Engineer: The target is a Rieske domain-containing protein from Nitrospinaceae.

Target sequence: MSDVKLIDLSEAPAEGEAKRVDIVHPLTEYPYRLSIYFYKNRYFVITDTCKECGASLALGEVRSPFVICSGHEHPWNFKTGLLKYDRTNSLPVYRVHVRDDGIYIEI

Starting minibinder sequence: GKLRELKKKTYKEIFDVLYKFEDENDEKFEKGNIPKASEFIDELKKVLGDDFLGYDKEKDTFIVRNIIYKVKYVPKGQYYNVKEQ

Computed backbone of the complex, before any changes:
């Protein structure tokens, strides 16, 4: 398990915004395409790729706690990764740690 | 047909109430202090009015527009799910 820094706090999104961040796992080199959200004083990190159509969530509309994908408007809960009206359909979400210098996730 | 469309609409209305309930109780869900299903059912009755026809607490089933649903807590994901019977 690795804690990986995504962004500085100065670059973190406000409520209603999304921040796209791409990283590579420090050991496996697996690429992660991620989107970051802020809601009720907490940060949330979810896979950026809509599983239904492949479009970016970070480019979509934020309607907290949901984000509407930028392709075919699939609504995903960015806190849980669940599709709004089908809780059997999910995207990966990541455990977030906020430190003095930035936002980190466990991968 | 018309029944399928009514069921689809009803399901979305029930889930919209569920999401509002979960958002209002967000801290409790996060801490594992899960509100009782009856509290969600009370909110359903308020929102749906006469379309809400009853709740069986022992079976955790409720009736909206003559459609029977079951509400179940899913511990792994810390959420309630609703499924037509």
């Amino acid at each position: 398990m690795s804690d990986v820094k995504l962004i500085d706090l100065s670059e973190a999104p406000a409520e209603g915004e999304a921040k796209r961040v791409d990283i590579v796992h420090p050991l496996t080199e697996y690429p992660y395409r991620l989107s970051i959200y802020f809601y009720k004083n907490r940060y949330f990190v979810i896979t950026d790729t809509c599983k239904e159509c492949g479009a970016s969530l970070a480019l979509g509309e934020v309607r907290s706690p949901f984000v509407i994908c930028s392709g075919h408007e699939h609504p995903w809960n960015f806190k849980t990764g669940l599709l709004k009206y089908d809780r059997t359909n999910s995207l990966p979400v990541y455990r977030v740690h906020v430190r003095d210098d930035g936002i980190y996730i466990e991968i | 047909g018309k029944l399928r469309e009514l069921k689809k609409k009803t399901y979305k209305e029930i889930f919209d109430v569920l999401y509002k309930f979960e958002d209002e109780n967000d801290e409790k869900f996060e801490k594992g202090n899960i509100p009782k299903a009856s509290e969600f059912i009370d909110e359903l009755k308020k929102v749906l009015g006469d379309d809400f026809l009853g709740y069986d607490k022992e079976k955790d089933t409720f009736i909206v527009r003559n459609i029977i649903y079951k509400v179940k807590y899913v511990p792994k994901g810390q959420y309630y799910n609703v499924k037509e019977q």

Analyst: All structures and binding outcomes here are computed predictions, not measurements.

Engineer: The binder's Tyr80 makes a backbone hydrogen bond to the target's Arg87. Before I put Tyr80Asp on the order sheet, is it predicted to hurt binding?

Analyst: Yes, predicted binding suffers badly, and the mutant has no reliable docked position. Aspartate could make the same backbone bond, so the ring may be supporting the binder's fourth strand. The starting design remains the incumbent, our best so far.

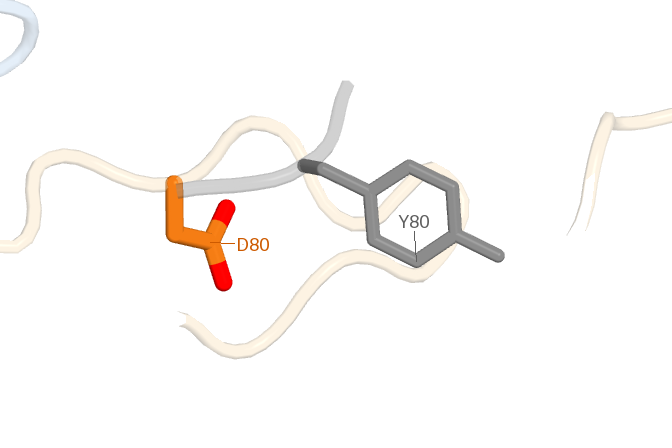
Tyr80Asp laid onto the earlier design's pose, with the old side chain gray and the new one orange; target residues, otherwise blue, are too distant to be drawn. Here and below, any dashes link polar atoms that lie close in one sampled model; the text counts only contacts that most of the models share.

Engineer: Next door, Tyr79 rests against the target's Leu82 and Arg87. Rank Tyr79Gln against the incumbent: which is expected to bind more strongly?

Analyst: Neither; they look equivalent, so the incumbent stays. Glutamine gives up target Leu82 but still lies against Arg87 and now hydrogen-bonds to it, which may offset the loss.

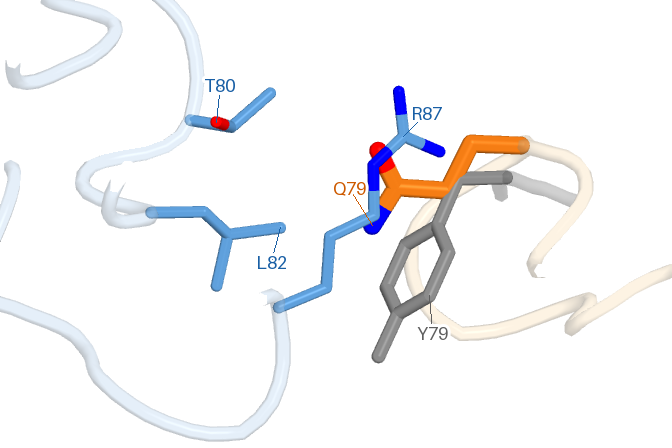
Tyr79Gln with target residues Thr80, Leu82 and Arg87.

Engineer: In the binder's first helix, Tyr19 touches target Phe66, Lys84 and Arg87, hydrogen-bonding to Arg87 and the Lys84 backbone. Suppose Tyr19Gln were present. Would this be a poorer binder?

Analyst: No, it is predicted to be about as good, and the incumbent stands. Glutamine preserves the hydrogen bonds and the contact with target Phe66, suggesting that the ring's extra packing brings little net benefit.

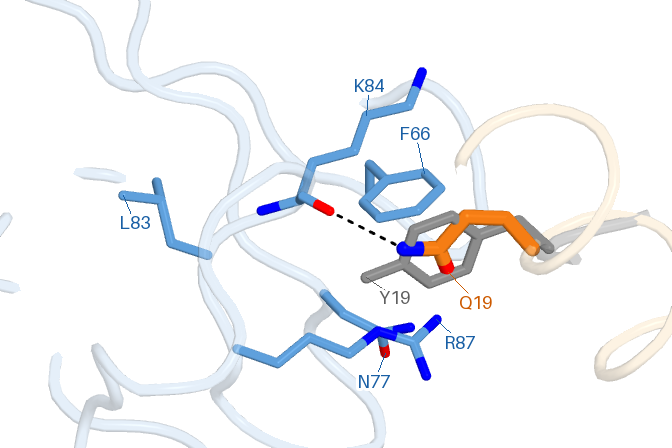
Tyr19Gln among target residues including Phe66, Lys84 and Arg87.

Engineer: Earlier in that helix, Lys12 lies against the target's Tyr85. Tell me whether the Lys12Leu mutant gains or loses affinity.

Analyst: It loses predicted affinity, so lysine stays. No dependable arrangement of the complex emerges, leaving the cause uncertain, but a hydrophobic side chain alone seems insufficient here.

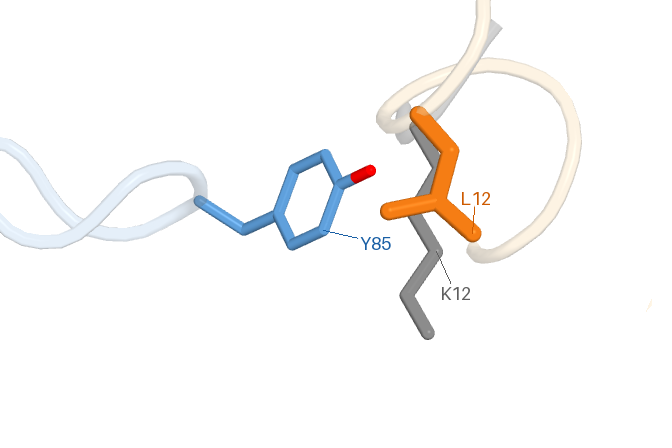
Lys12Leu beside the target's Tyr85.

Engineer: Back to binder Tyr19, with its contacts to target Phe66, Lys84 and Arg87. Before I order Tyr19Asp, does it hurt binding?

Analyst: No, it helps predicted binding greatly, and this mutant becomes the incumbent. Asp19 still touches target Phe66 and Lys84 and forms a salt bridge with Arg87. A carboxylate probably suits this positively charged loop better than a neutral ring. Elsewhere, binder Tyr11 meets target Tyr85, while binder Asp23 and Asp26 gain salt bridges to target Lys79 and Lys40, respectively.

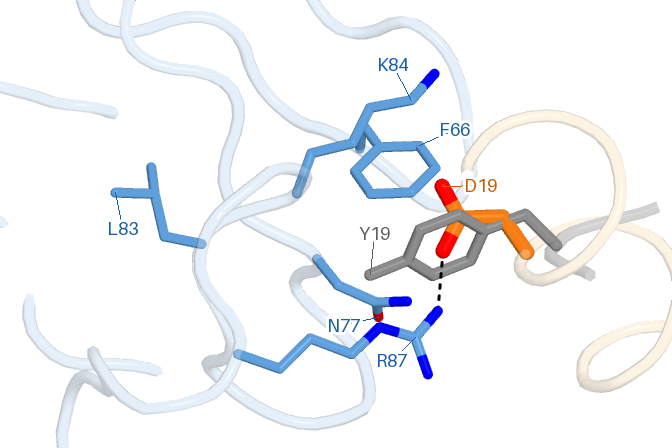
Tyr19Asp with the target's Phe66, Asn77, Leu83, Lys84 and Arg87.

Engineer: One helical turn along, Glu22 forms a salt bridge with target Arg87. Which binds more strongly, Glu22Leu or the incumbent?

Analyst: The incumbent, by a wide predicted margin. The mutant cannot be placed on the target with confidence. Leucine has no charge to pair with arginine, so losing the salt bridge is the likely cause.

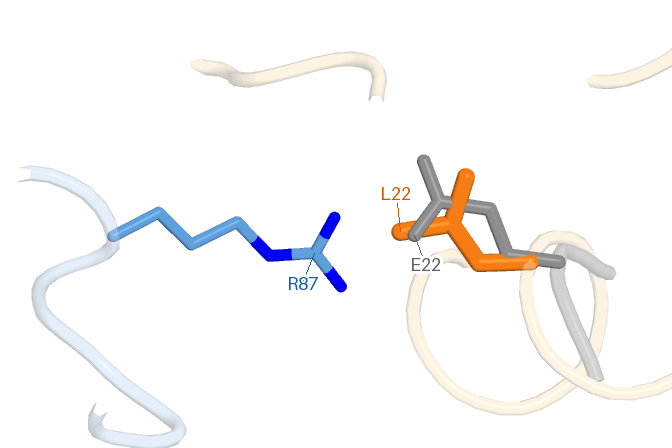
Glu22Leu laid onto the earlier design's pose, beside target Arg87.

Engineer: Suppose Lys12Asp replaced the binder lysine that leans on target Tyr85. Would we have a poorer binder?

Analyst: Yes, a poorer one in the predictions, so it is dropped. Asp12 still touches target Tyr85, but binder Tyr11 loses that ring and binder Asp19 stops packing against target Lys84. The short side chain may change how the helix sits.

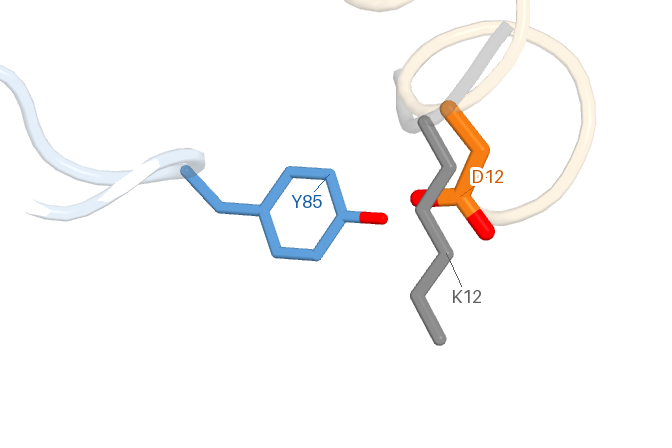
Lys12Asp next to target Tyr85.

Engineer: Leu18, also in the first helix, sits against target Arg87. Does Leu18Gln gain or lose affinity?

Analyst: It loses a great deal of computed affinity, so leucine stays. There is no trustworthy bound structure to inspect. Leucine plausibly gives the arginine a nonpolar surface to lie on, which a polar amide would replace poorly.

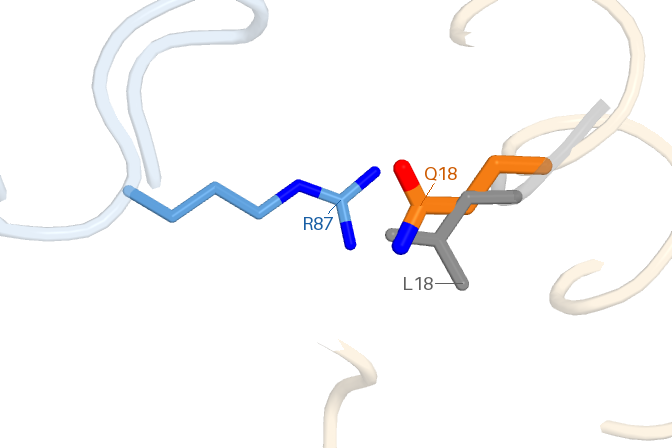
Leu18Gln with the target's Arg87.

Engineer: Binder Asp23 touches and hydrogen-bonds to target Tyr39, makes a backbone hydrogen bond to Lys40, and pairs with the charges of Lys40 and Lys79. Before Asp23Tyr goes on the order sheet, does it hurt binding?

Analyst: Yes, modelled binding suffers severely, and we keep aspartate. The mutant finds no convincing binding position. Tyrosine removes the charge and adds bulk, and either could disrupt this polar network.

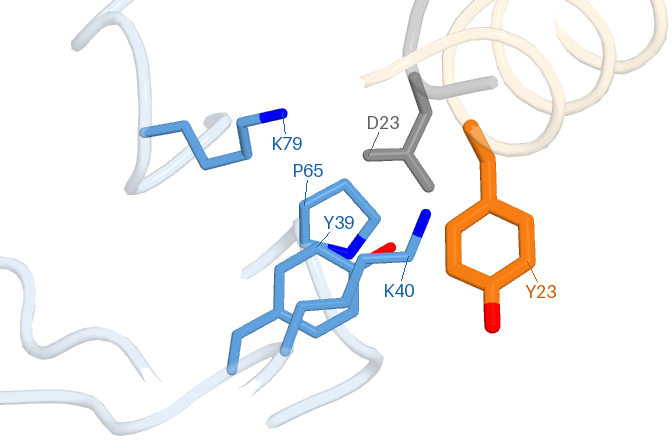
Asp23Tyr among target Tyr39, Lys40, Pro65 and Lys79.

Engineer: Farther down the helix, Glu30 forms a salt bridge with Arg42 on a target strand. How does Glu30Tyr rank against the incumbent?

Analyst: The mutant is predicted to bind more strongly and becomes the incumbent, carrying Tyr19Asp/Glu30Tyr. Tyr30 lies against target Arg42, while binder Asp26 takes up a salt bridge to that arginine. The gain may come from adding a ring while keeping the charge paired. Other contacts shift too: binder Asp16 gains packing against target Tyr85 as binder Tyr11 loses it, and binder Asp23 loses its bridge to target Lys79.

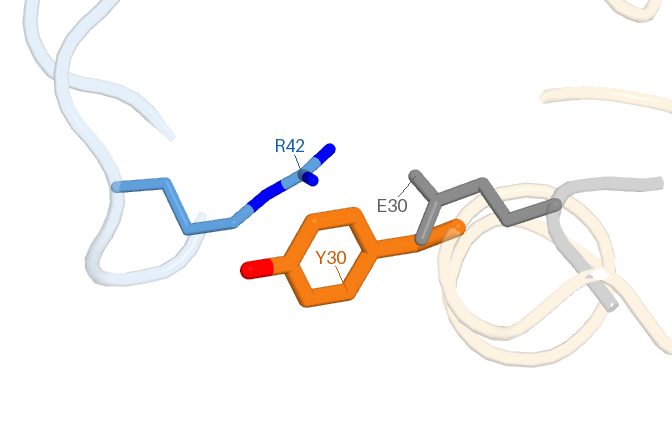
Glu30Tyr beside the target's Arg42.

Engineer: The helix's Asp16 makes a salt bridge to target Lys84 and both touches and hydrogen-bonds to Tyr85. With Asp16Arg present, would this become a poorer binder?

Analyst: Yes, it is expected to be much poorer, so aspartate stays. Arg16 only grazes target Tyr85, and the salt bridge and hydrogen bond are gone. A positive charge is probably unwelcome beside target Lys84.

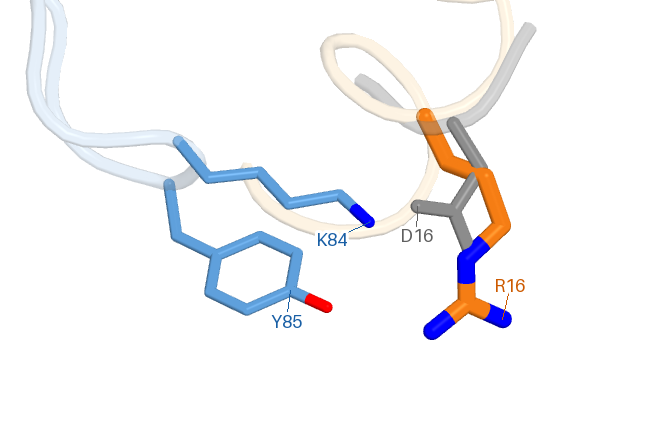
Asp16Arg with target Lys84 and Tyr85.

Engineer: Return to Tyr79, on the binder strand against target Leu82 and Arg87. Tell me whether Tyr79Ile gains or loses affinity.

Analyst: It loses predicted affinity and is set aside. Isoleucine contacts target Leu82 but not Arg87. Since glutamine is tolerated in the starting design, this position may prefer a longer side chain with a polar end to a short, branched one.

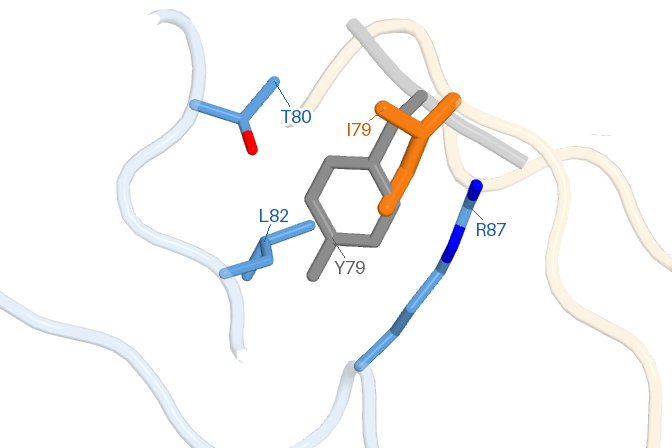
Tyr79Ile with the target's Thr80, Leu82 and Arg87.

Engineer: Binder Asp19 currently touches target Phe66 and pairs with Arg87. Before I order the reversion Asp19Tyr, does it hurt binding?

Analyst: Yes, predicted binding falls sharply, so Asp19 stays. Tyrosine recovers its earlier packing and hydrogen bonds but cannot form a salt bridge, and binder Asp16 loses its own to target Lys84. Charge pairing appears to matter more here than contact area.

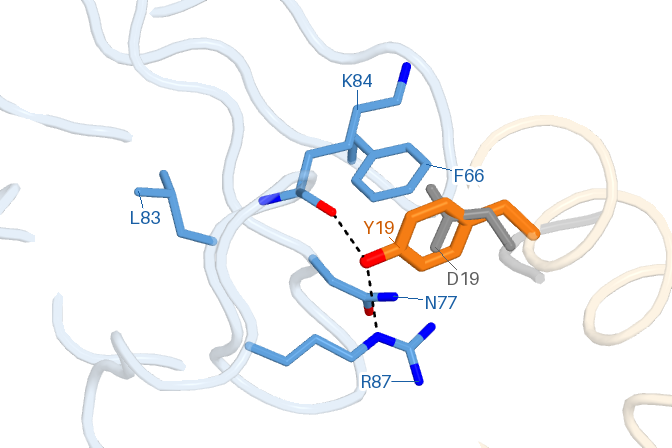
Asp19Tyr among target residues including Phe66, Lys84 and Arg87.

Engineer: Phe15, in the same helix, rests on target Tyr85 and Arg87. Rank Phe15Ile against the incumbent: which binds more strongly?

Analyst: The mutant appears stronger in the predictions, so Phe15Ile joins the incumbent. Ile15 packs against target Lys84 and Tyr85 and no longer reaches Arg87. Binder Tyr11 regains target Tyr85, and binder Tyr79 trades target Arg87 for Thr80. The smaller hydrophobic side chain may let the helix settle better against the loop.

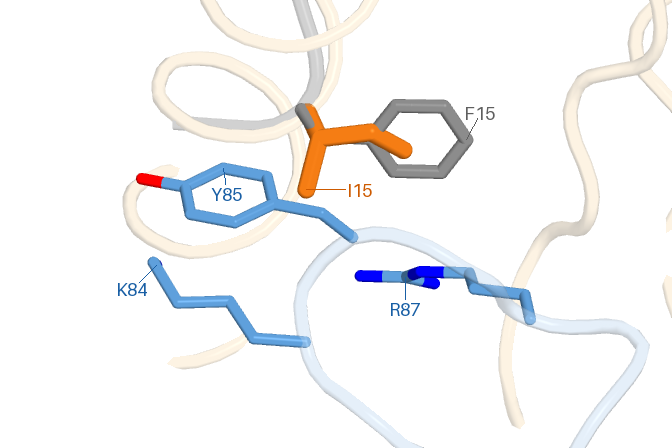
Phe15Ile with target Lys84, Tyr85 and Arg87.

Engineer: Asn81, on the binder's fourth strand, only brushes target Arg87. Suppose Asn81Glu were present. Would binding be poorer?

Analyst: No, modelled binding is about as good as before, and the incumbent stands. Glu81 makes no lasting contact with the target, so the extra negative charge presumably has no partner to exploit.

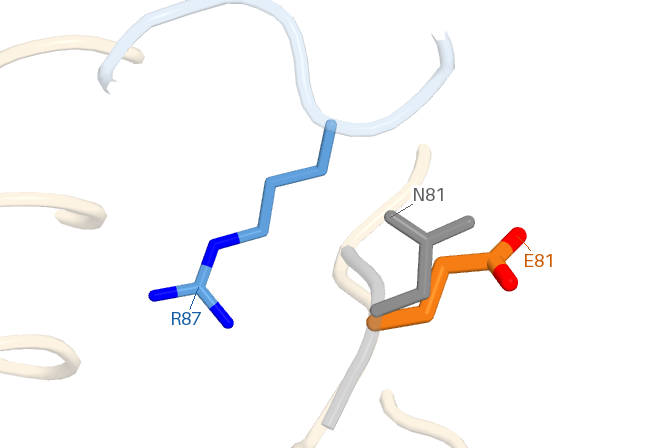
Asn81Glu near the target's Arg87.

Engineer: Binder Asp19 now has salt bridges to both target Lys84 and Arg87, and still touches Phe66. Does Asp19Ser gain or lose affinity?

Analyst: It loses computed affinity and is not carried forward. Serine keeps the contact with target Phe66 and hydrogen-bonds to Arg87, but a neutral hydroxyl seems an incomplete replacement for the carboxylate.

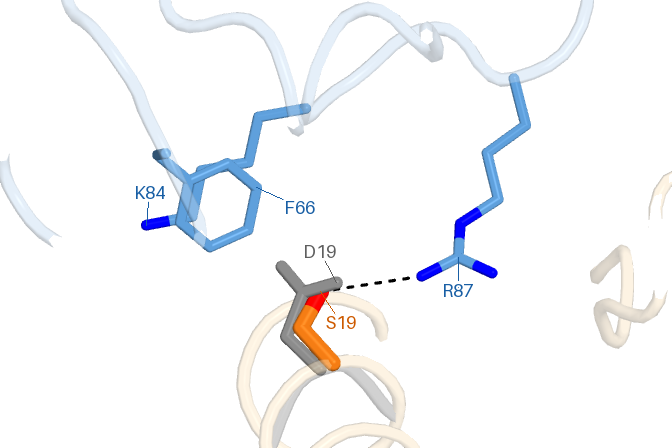
Asp19Ser with target Phe66, Lys84 and Arg87.

Engineer: Binder Lys12 still lies against target Tyr85. Before I add Lys12Glu to the order, does it hurt binding?

Analyst: No, it is predicted to be essentially neutral, and the incumbent keeps lysine. Glu12 also rests on target Tyr85. Given the losses with leucine and aspartate in earlier designs, a long side chain with a polar tip may matter more than the sign of its charge.

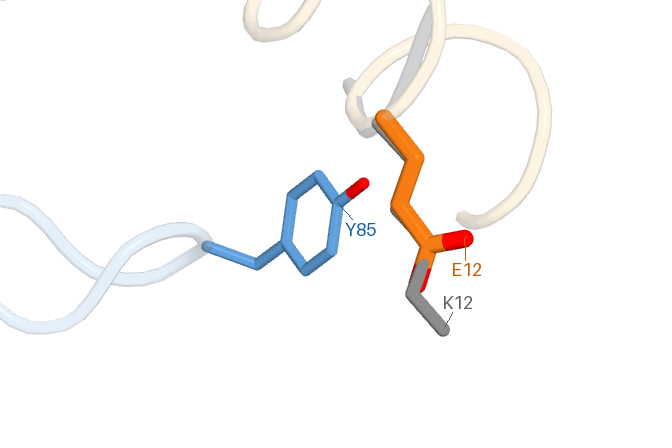
Lys12Glu beside target Tyr85.

Engineer: Its neighbour Tyr11 also touches target Tyr85. Which binds more strongly, Tyr11Ile or the incumbent?

Analyst: The incumbent is predicted to bind more strongly. Ile11 holds no consistent contact with the target, probably because it lacks the reach and flat face of the aromatic ring.

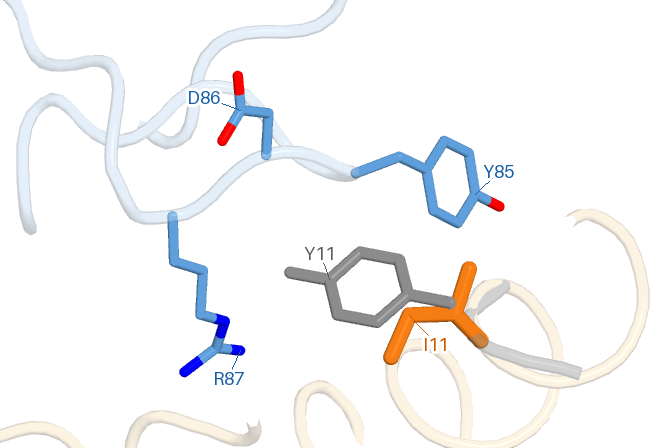
Tyr11Ile with the target's Tyr85, Asp86 and Arg87.

Engineer: Suppose Asp19Gln replaced the binder aspartate that touches target Phe66 and bridges Lys84 and Arg87. Would this become a poorer binder?

Analyst: Yes, a far poorer one by prediction, so the incumbent holds. Gln19 touches target Phe66 and hydrogen-bonds to Asn77, but the salt bridges vanish, as does the one from binder Asp16 to target Lys84. This fits glutamine matching tyrosine earlier: both lack the charge this site seems to favor.

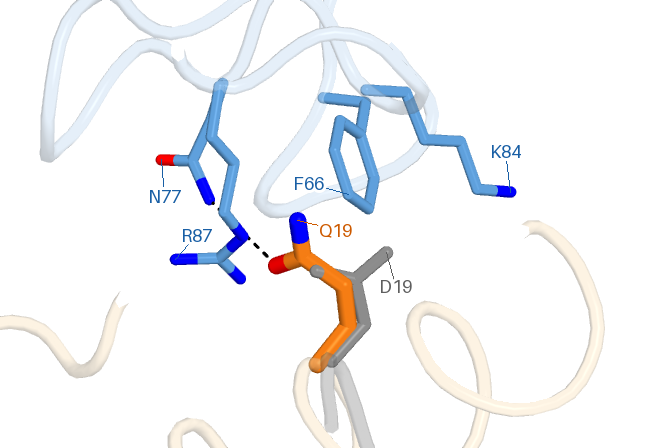
Asp19Gln among target Phe66, Asn77, Lys84 and Arg87.

Engineer: Which design ranks best overall?

Analyst: The one carrying Phe15Ile/Tyr19Asp/Glu30Tyr. Its predicted binding is far better than that of the starting design, and its interface is modelled with confidence.

Final sequence: GKLRELKKKTYKEIIDVLDKFEDENDEKFYKGNIPKASEFIDELKKVLGDDFLGYDKEKDTFIVRNIIYKVKYVPKGQYYNVKEQ

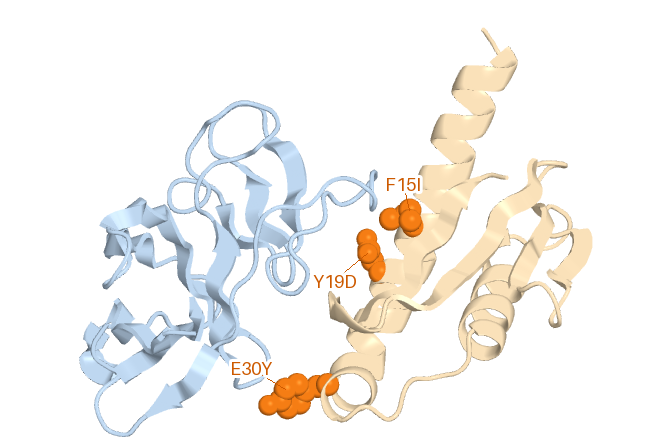
The whole final complex, with the target pale blue, the binder pale orange and the Phe15Ile/Tyr19Asp/Glu30Tyr side chains as orange spheres.

Engineer: What does this target want from a binder?

Analyst: The predictions favor a helix that places acidic side chains against the target's lysines and arginines. Binder Asp16, Asp19 and Glu22 engage the target loop bearing Lys84 and Arg87, while binder Asp23 meets target Tyr39 and Lys40. Binder Asp26 pairs with target Arg42 and Lys79, though no mutant tests it.

Around those charges, they favor well-fitted packing: tyrosine at binder position 11 and a long polar side chain at 12 against target Tyr85, isoleucine over phenylalanine at 15, leucine at 18 against target Arg87, and tyrosine over glutamate at 30 against target Arg42. On the binder strand, they favor keeping Tyr80, with tyrosine or possibly glutamine at 79.

They disfavor neutral replacements at binder positions 19, 22 and 23, a positive charge at 16, a polar amide at 18, leucine or aspartate at 12, and isoleucine at 11 or 79. Negative charge seems to help only where it meets a partner: it brings no predicted gain at binder position 81 and a large predicted loss at 80.